The target is a KaiB family circadian clock protein from Chromatiaceae, possibly one domain of it: MERIHSESSVVQELVIQLYIAGDSEQNQAVCQRVSEFIEAALRAPYRLDIIDVLDQPDLADLAHVLVTPTLVVRTADSERRLVGDLSDAVRFQFVLSTVGMGEE

The starting binder is a nanobody, numbered sequentially along its chain: QVQLQESGGGLVQAGGSLRLSCAASGSIFYLLLMGWYRQAPGKEREFVATISLVGRTNYADSVKGRFTISRDNAKNTVYLQMNSLKPEDTAVYYCAVSRTTTGDGRLVNPYWGQGTQVTVSS

A model of the two together, with the target as the first chain:
């Protein structure tokens, strides 16, 4: 009978949201760098959204984003944030590797 | 608002080549995923190719080795070089872009172009 373990076998998609404010050379570089870190680090399902808080202030409010840039990394039941300097690959890798720890 | 302008379609003989272009304008910052889809008469729109902001590409098996996707981030333009064209490549080709990318190249919340006709004669 095949329906005994269905819930534990579902692969959860990692949701990654990068909040920035406005169009600037610095913010474009942040988006490029974050994209590079994610594509180097992740082989599992993920979704990356870029959110400009000037265009979508309600989304930033709902997420409680007070400072940009802010990176939010989440699973169904856990969340990690990285605020400010997103150029540090080691901090970024640590956030990606630890966000799912509660799932074990 | 994102506006997409496709160009480069037309009529070509089998074995020939075409290059499609799609330029994005309007609120164009942070277009993470760009791609091409196509729709033949009487069929559903199908995936052709995508390219991420950092250049990671995905291709449908039916076009792999014959089509090459590329993008110019400074111009917010995506290209599709189509070589060794076959009559089954005949379709309307649609440009798609998104502020979302996924690891498997799924198209989420896309903006669509109006499409450009590609006709490959035998």
């Amino acid at each position: 009978m095949e329906r005994i373990h269905s819930e534990s076998s579902v692969v959860q998609e990692l949701v990654i949201q990068l909040y920035i404010a406005g169009d600037s050379e610095q913010n474009q570089a942040v988006c490029q760098r974050v994209s590079e870190f994610i594509e180097a680090a992740l082989r599992a399902p993920y979704r990356l959204d870029i959110i400009d808080v000037l265009d979508q202030p309600d989304l930033a409010d709902l997420a409680h984003v007070l400072v940009t840039p802010t990176l939010v990394v989440r699973t169904a039941d856990s969340e990690r944030r990285l605020v400010g300097d997103l150029s540090d690959a080691v901090r970024f890798q640590f956030v990606l590797s630890t966000v799912g720890m509660g799932e074990e | 608002q994102v506006q997409l302008q496709e160009s480069g379609g037309g009529l070509v003989q089998a074995g020939g080549s075409l290059r499609l272009s799609c330029a994005a304008s309007g609120s164009i910052f942070y277009l993470l995923l760009m791609g091409w889809y196509r729709q033949a008469p009487g069929k559903e729109r199908e995936f052709v190719a995508t390219i991420s902001l950092v250049g990671r590409t995905n291709y449908a098996d039916s076009v792999k080795g014959r089509f090459t996707i590329s993008r110019d981030n400074a111009k917010n333009t995506v290209y599709l070089q189509m070589n060794s064209l076959k009559p089954e490549d005949t379709a309307v080709y649609y440009c798609a872009v998104s502020r979302t990318t996924t690891g498997d190249g799924r198209l989420v919340n896309p903006y669509w172009g109006q499409g450009t006709q590609v006709t490959v004669s035998s």

The site spans a target helix carrying Gln28, Cys31, Gln32, Ser35, Glu36 and Glu39, a strand running from Tyr46 through Ile50, and nearby residues including Glu13, Ile20 and Asp23. The binder's CDR1 loop lies across helix and strand, CDR2 meets the helix, and CDR3 pairs with the strand through backbone hydrogen bonds.

All structures and binding outcomes here are predictions, with no experimental measurements behind them. Each trial makes replacements in the binder and is compared with the baseline, the best design so far.

Does L53R strengthen the binder's predicted hold on the target? No, it stays roughly where it was. In CDR2, Leu53 packs against target Cys31 and Gln32, whereas arginine hydrogen bonds to Gln32. Binder Tyr30 also gains contacts with Gln32, while binder Arg56 stops packing against target Glu39. The gains and losses may cancel, and the baseline keeps leucine.

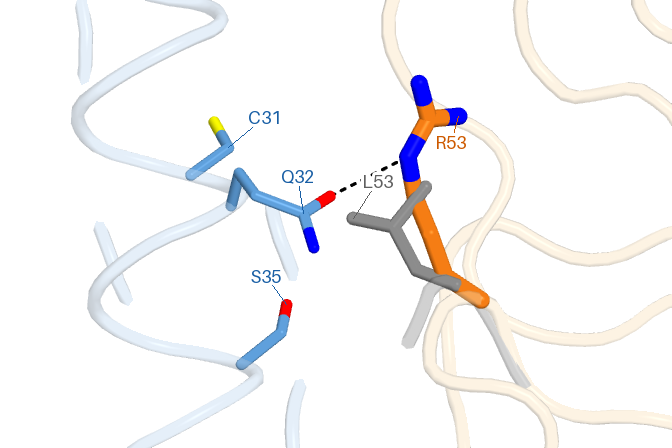
L53R beside target Cys31, Gln32 and Ser35, with the old side chain gray, the new one orange and target residues blue. Each close-up shows one of several predicted models, with close polar atoms joined by dashes; a bond that most other predictions lack is treated as absent in the text.

After L53G/T101R, does predicted binding go down? Yes, sharply, and no reliable bound arrangement emerges. Glycine removes the CDR2 side chain that rests on target Cys31 and Gln32, while arginine puts a long, charged group where CDR3's Thr101 meets hydrophobic target Leu48. Either could be responsible, and neither is kept.

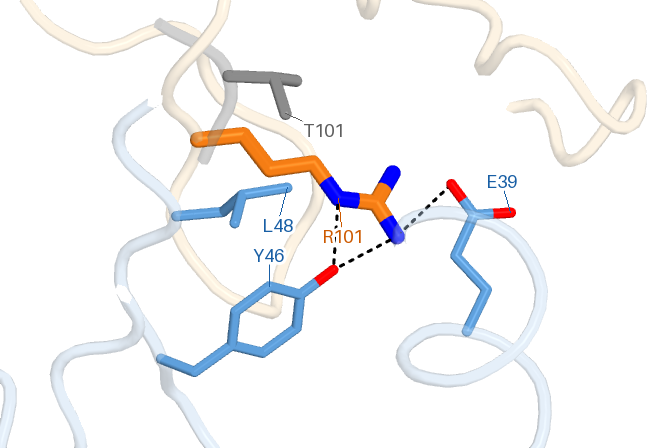
T101R with target Glu39, Tyr46 and Leu48.

Does L32Y/V108R leave the target bound more firmly in the model? No, far less firmly, and the binder's placement becomes uncertain. In the baseline, CDR1's Leu32 sits against target Leu48 and Ile50, and CDR3's Val108 only grazes target Arg47. Tyrosine might crowd the hydrophobic patch, or the new arginine might repel Arg47, but the trial cannot separate these possibilities.

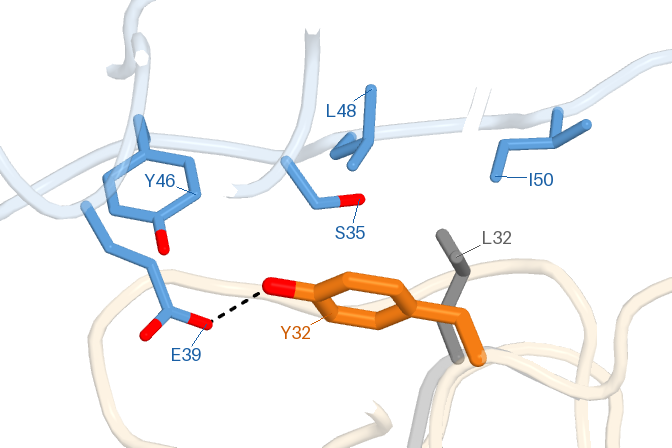
L32Y with target Ser35, Glu39, Tyr46, Leu48 and Ile50.

Is there reason to worry that R106P harms binding? Yes, binding is predicted to worsen. Arg106 in CDR3 forms a salt bridge with target Glu13, and proline makes no lasting contact. Binder Gly103 also loses its backbone hydrogen bond to target Tyr46, so proline's rigid ring may disturb the loop as well as remove a charge.

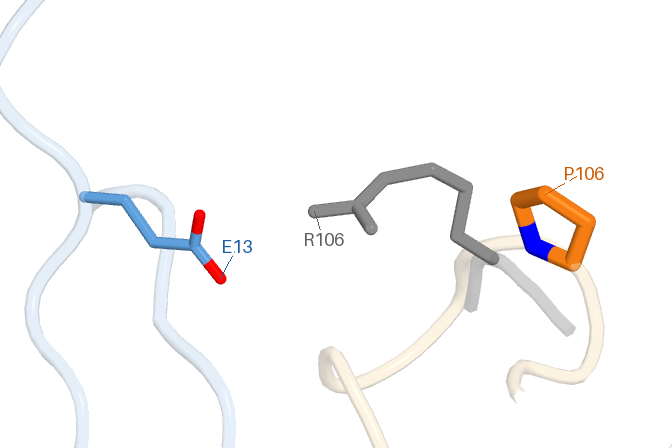
R106P with target Glu13.

Can G103I be regarded as beneficial for engaging the target? No, it is predicted to make little difference. Isoleucine preserves this CDR3 position's backbone hydrogen bond to target Tyr46 and adds packing against Arg43, Pro45 and Tyr46. There appears to be room for a side chain, but filling it brings no clear gain, so glycine stays.

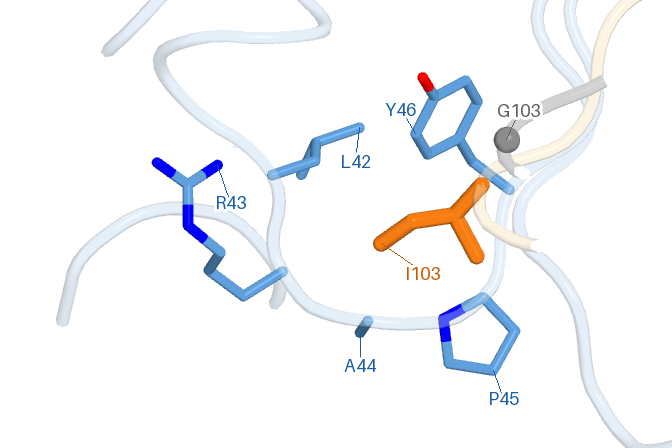
G103I with target Leu42, Arg43, Ala44, Pro45 and Tyr46.

Does R56N/T102E make the modelled association less stable? No, stability is about the same. In CDR2, Asn56 exchanges arginine's salt bridge with target Glu39 for a hydrogen bond and removes a like charge near target Arg43. In CDR3, Glu102 retains threonine's packing on target Arg47 and adds a salt bridge to it, but approaches negatively charged target Glu13.

Elsewhere, binder Arg99 gains a salt bridge to target Asp55, while the binder loses the bonds from Gly103 to target Tyr46 and from Arg106 to target Glu13. These trades seem to balance, and the baseline is unchanged.

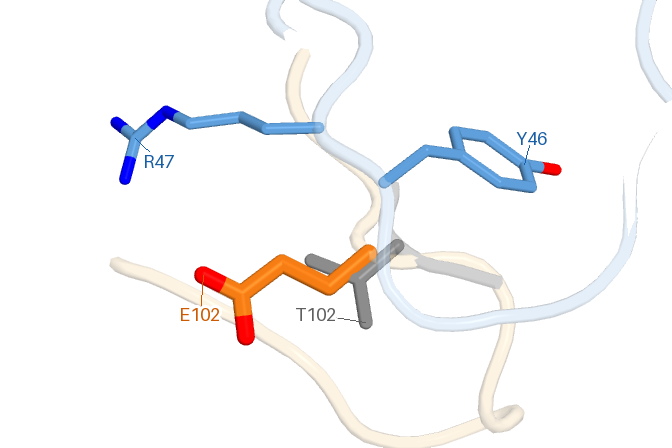
T102E with target Tyr46 and Arg47.

Does V54L/T102F strengthen the predicted grip on the target? No, it becomes much weaker. CDR2's Val54 fits against target Ser35, Glu36 and Glu39, but leucine misses Ser35. Phe102 in CDR3 keeps contact with target Arg47 and reaches Glu13. Meanwhile, binder Arg56 loses its salt bridge and binder Thr101 its packing on target Leu48. The added bulk may unsettle these neighbors, though neither replacement can be singled out.

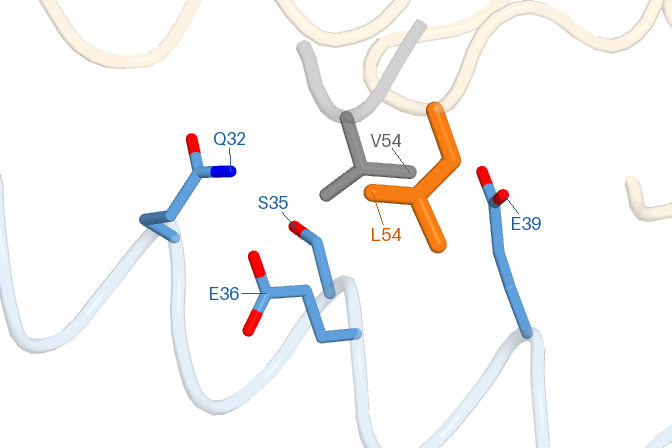
V54L with target Gln32, Ser35, Glu36 and Glu39.

With S52Y/T100W, does computed binding drop? Yes, by a large margin, leaving no trustworthy model of the complex. Ser52 in CDR2 hydrogen bonds to target Glu39, while Thr100 in CDR3 packs on target Arg47 and hydrogen bonds to Asp49. One or both of these small polar positions may lack room for an aromatic ring.

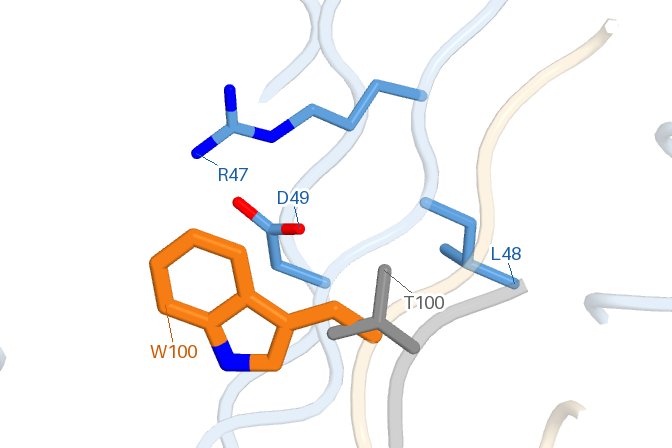
T100W with target Arg47, Leu48 and Asp49.

Is the target expected to be held more firmly after Y30F? No, about as firmly as before. CDR1's Tyr30 packs against target Ile20, Asn27, Gln28, Cys31 and Ile50 and hydrogen bonds to the Gly22 backbone. Phenylalanine loses that bond but keeps the packing, extending it to Gly22 and Asp23. The hydroxyl looks dispensable, although the baseline retains it.

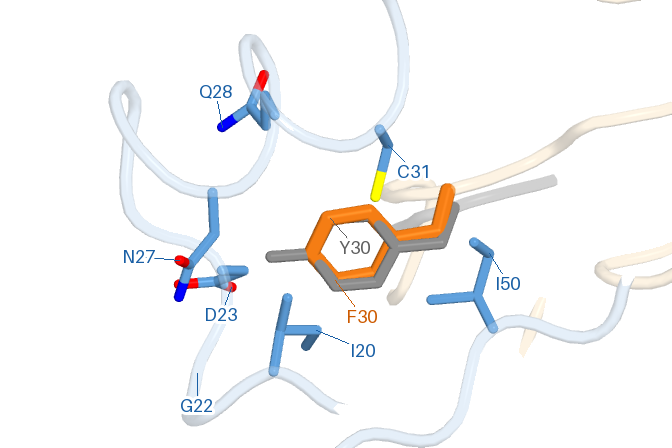
Y30F with target Ile20, Gly22, Asp23, Asn27, Gln28, Cys31 and Ile50.

Should L32I raise concern about binding? Yes, predicted binding gets worse. Isoleucine touches target Leu48 and Ile50 just as leucine does, so the local contacts do not explain the decline. In CDR3, Thr102 loses its packing on target Arg47 and Arg106 its salt bridge. Branching closer to the backbone may subtly change how the binder sits.

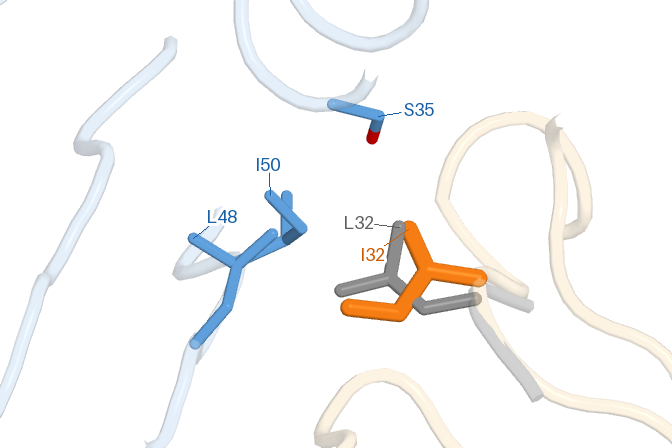
L32I with target Ser35, Leu48 and Ile50.

Is T102S beneficial for engaging the target? No, it is predicted to be detrimental. Threonine packs against target Arg47, whereas serine, one methyl group smaller, only brushes Tyr46 and Arg47. That lost packing plausibly matters, which fits the tolerance of glutamate when it preserves the contact.

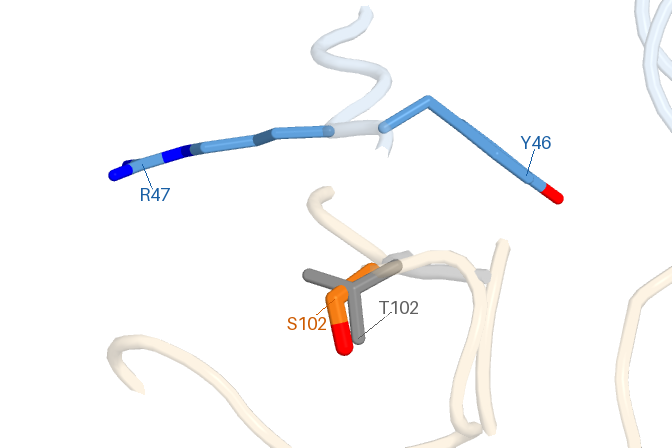
T102S with target Tyr46 and Arg47.

Does L32I/T100V destabilize the predicted association? Yes, it becomes less stable. Ile32 now packs only on target Ile50, losing Leu48. Val100 rests against target Arg47 and Asp49 but cannot make threonine's hydrogen bond to Asp49. Binder Tyr30 gains a hydrogen bond to target Asp55, without rescuing the design. Since L32I is unfavorable alone, valine's own effect remains unclear.

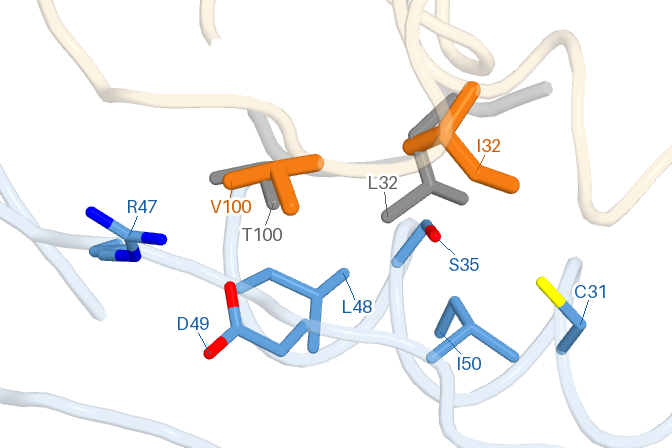
T100V and L32I with target Cys31, Ser35, Arg47, Leu48, Asp49 and Ile50.

Does R56P/N109I strengthen binding in the model? No, binding gets weaker. Pro56 still touches target Glu39 but cannot form a salt bridge, and in CDR3, Ile109 loses asparagine's faint contact with target Arg47. The earlier design with Asn56 holds level, so the cost may lie in having no polar bond from this position to Glu39, in proline's stiffness, or in Ile109.

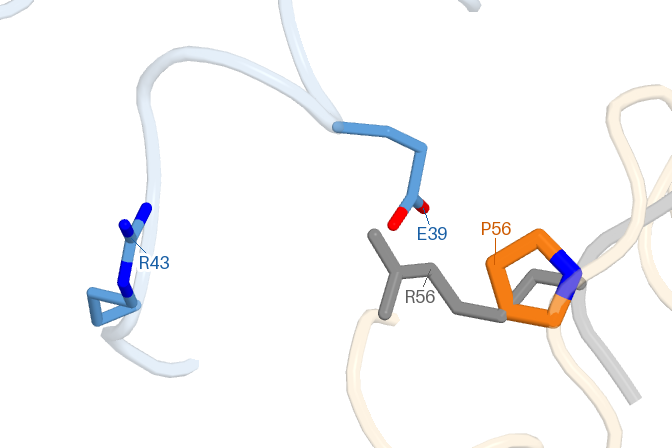
R56P with target Glu39 and Arg43.

After R99L/V108I, does predicted binding fall? Yes, it does. In CDR3, Leu99 keeps arginine's backbone hydrogen bond to target Ile50, and Ile108 packs on target Arg47, which valine hardly reaches. These contacts offer no explanation for the decline, and both replacements are dropped.

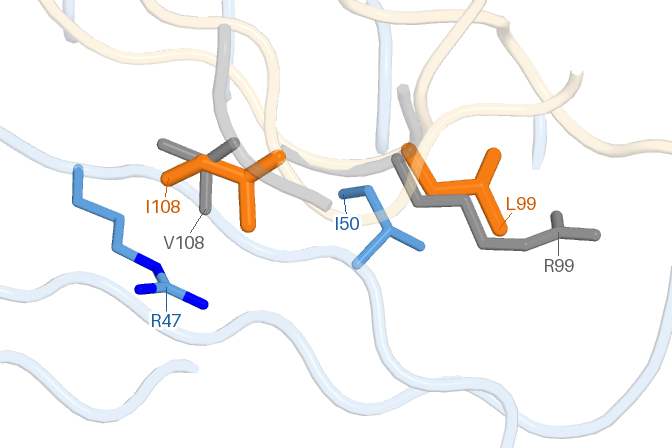
R99L and V108I with target Arg47 and Ile50.

Does F29N/L32Y give a firmer computed hold than the baseline? No, a far looser one. In CDR1, Phe29 packs on target Asp23 and Gln28, while asparagine trades Gln28 for packing and a hydrogen bond with Asp52. Tyr32 retains target Leu48 and Ile50 and adds hydrogen bonds to Ser35 and Glu39.

CDR2 shifts its contacts, however: Leu53 loses target Gln32, and Val54 gains Gln32 but loses Glu39. Both designs containing Tyr32 fare very poorly, suggesting that the ring is too bulky, though it is never tested alone.

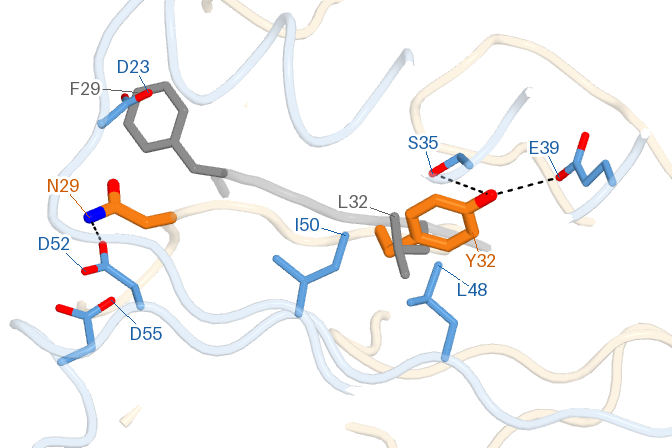
F29N and L32Y with target Asp23, Ser35, Glu39, Leu48, Ile50, Asp52 and Asp55.

Is F29M a threat to binding? No, it seems to leave predicted binding alone. Methionine packs against target Asp23 and Gln28 as phenylalanine does, suggesting that this polar surface does not require an aromatic ring. With no clear gain, the baseline stands.

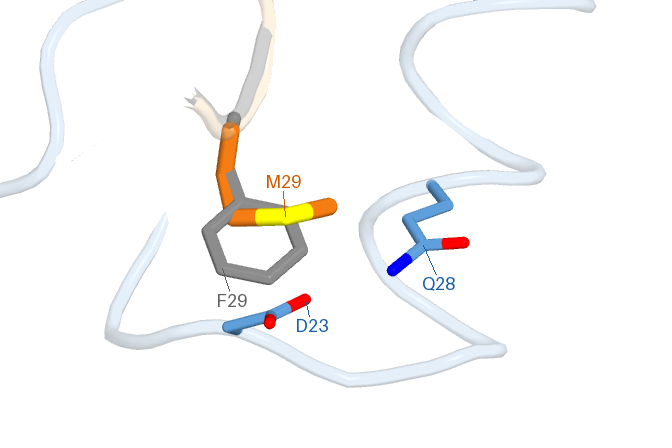
F29M with target Asp23 and Gln28.

Can F29H/Y30G be counted as beneficial for engaging the target? Yes, it is predicted to be beneficial, and the pair enters the baseline. His29 keeps the packing on target Asp23 and Gln28, adds Ser24, and hydrogen bonds to Asp23 through its backbone. Gly30 gives up tyrosine's broad packing and hydrogen bond, only skimming target Cys31 and Ile50.

Binder Asn73 gains a hydrogen bond to target Gln32, while Thr102 and Gly103 in CDR3 lose their contacts with target Arg47 and Tyr46. Histidine may suit the polar surface, and glycine may let CDR1 settle differently, but the credit belongs to the pair.

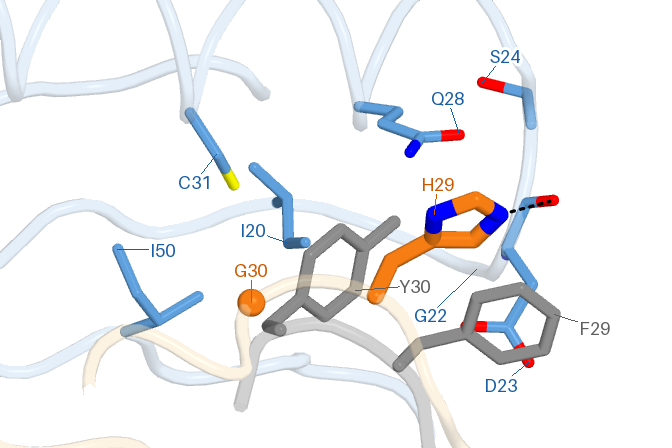
F29H and Y30G with target Ile20, Gly22, Asp23, Ser24, Gln28, Cys31 and Ile50.

Does R99T/T101N make the modelled complex less stable? No, it is about as stable as the new baseline. Thr99 loses the salt bridge that Arg99 now makes with target Asp55. Asn101 exchanges packing on target Leu48 for a hydrogen bond to Glu39, and binder Thr102 regains target Arg47. Both replaced positions keep their backbone bonds to the strand, which may explain the tolerance. Neither replacement is carried forward.

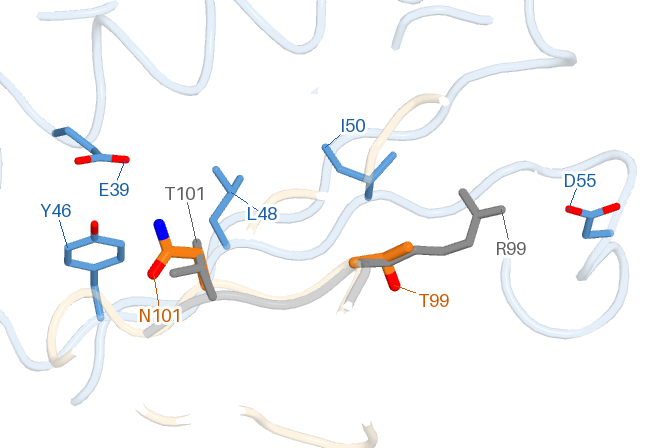
T101N and R99T with target Glu39, Tyr46, Leu48, Ile50 and Asp55.

Does T101I strengthen the binder's predicted hold on the target? Yes, it does, and it joins the baseline. Isoleucine keeps threonine's backbone hydrogen bond and packing with target Leu48, offering a more hydrophobic surface. Further along CDR3, Thr102 packs on target Arg47, Gly103 bonds to target Tyr46, and Arg106 pairs with target Glu13, although binder Asn73 loses its hydrogen bond. A better fit against Leu48 may steady the loop along the strand.

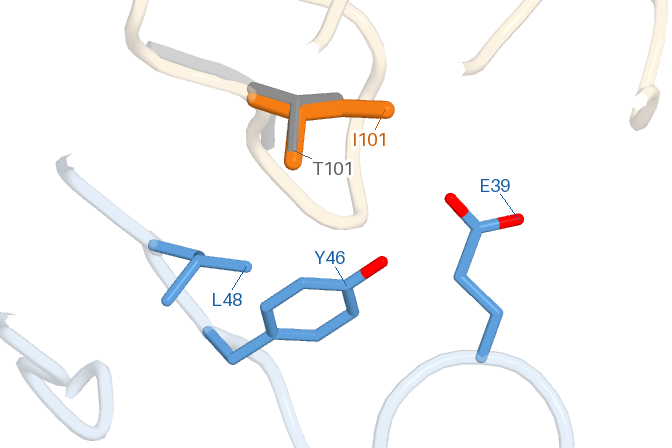
T101I with target Glu39, Tyr46 and Leu48.

The best design overall carries F29H/Y30G/T101I and is predicted to bind far better than the start: QVQLQESGGGLVQAGGSLRLSCAASGSIHGLLLMGWYRQAPGKEREFVATISLVGRTNYADSVKGRFTISRDNAKNTVYLQMNSLKPEDTAVYYCAVSRTITGDGRLVNPYWGQGTQVTVSS

Its interface is modelled with confidence. Here binder His29 packs against target Asp23 and Asp52 and hydrogen bonds to Asp52, while binder Arg56 adds a hydrogen bond to target Tyr46.

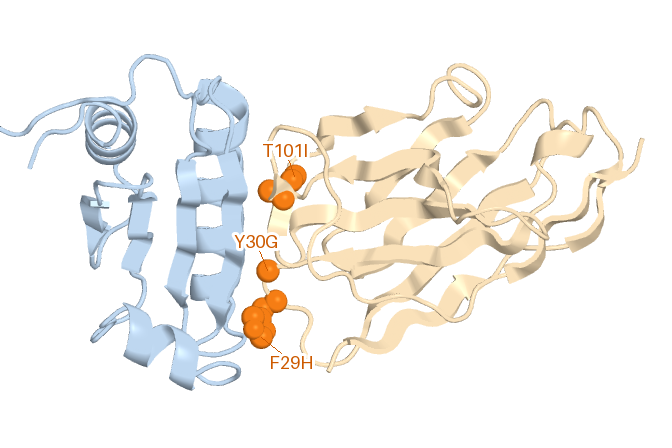
The final complex, with the target pale blue, the binder pale orange and side chains that differ from the start as orange spheres.

For this target, the predictions favor a CDR3 whose backbone pairs with target Ile50, Leu48 and Tyr46 through binder positions 99, 101 and 103. Isoleucine at 101 and leucine at 32 suit the hydrophobic patch around target Leu48. Threonines at 100 and 102 pack on target Arg47, the first also bonding to Asp49, and binder Arg106 complements target Glu13. Along the helix, the favored designs keep small Ser52 and Val54, a polar partner for target Glu39 at 56, and leucine at 53, where arginine is also tolerated. In CDR1, they pair histidine at 29 with glycine at 30.

The predictions argue against isoleucine at 32, serine at 102 and proline at 106. With less certainty, because they appear only in pairs, they also discourage aromatic rings at 32, 52, 100 and 102, leucine at 54 or 99, glycine at 53, proline at 56, and arginine at 101 or 108. Throughout, they favor a fit that preserves the backbone pairing over simply adding contacts.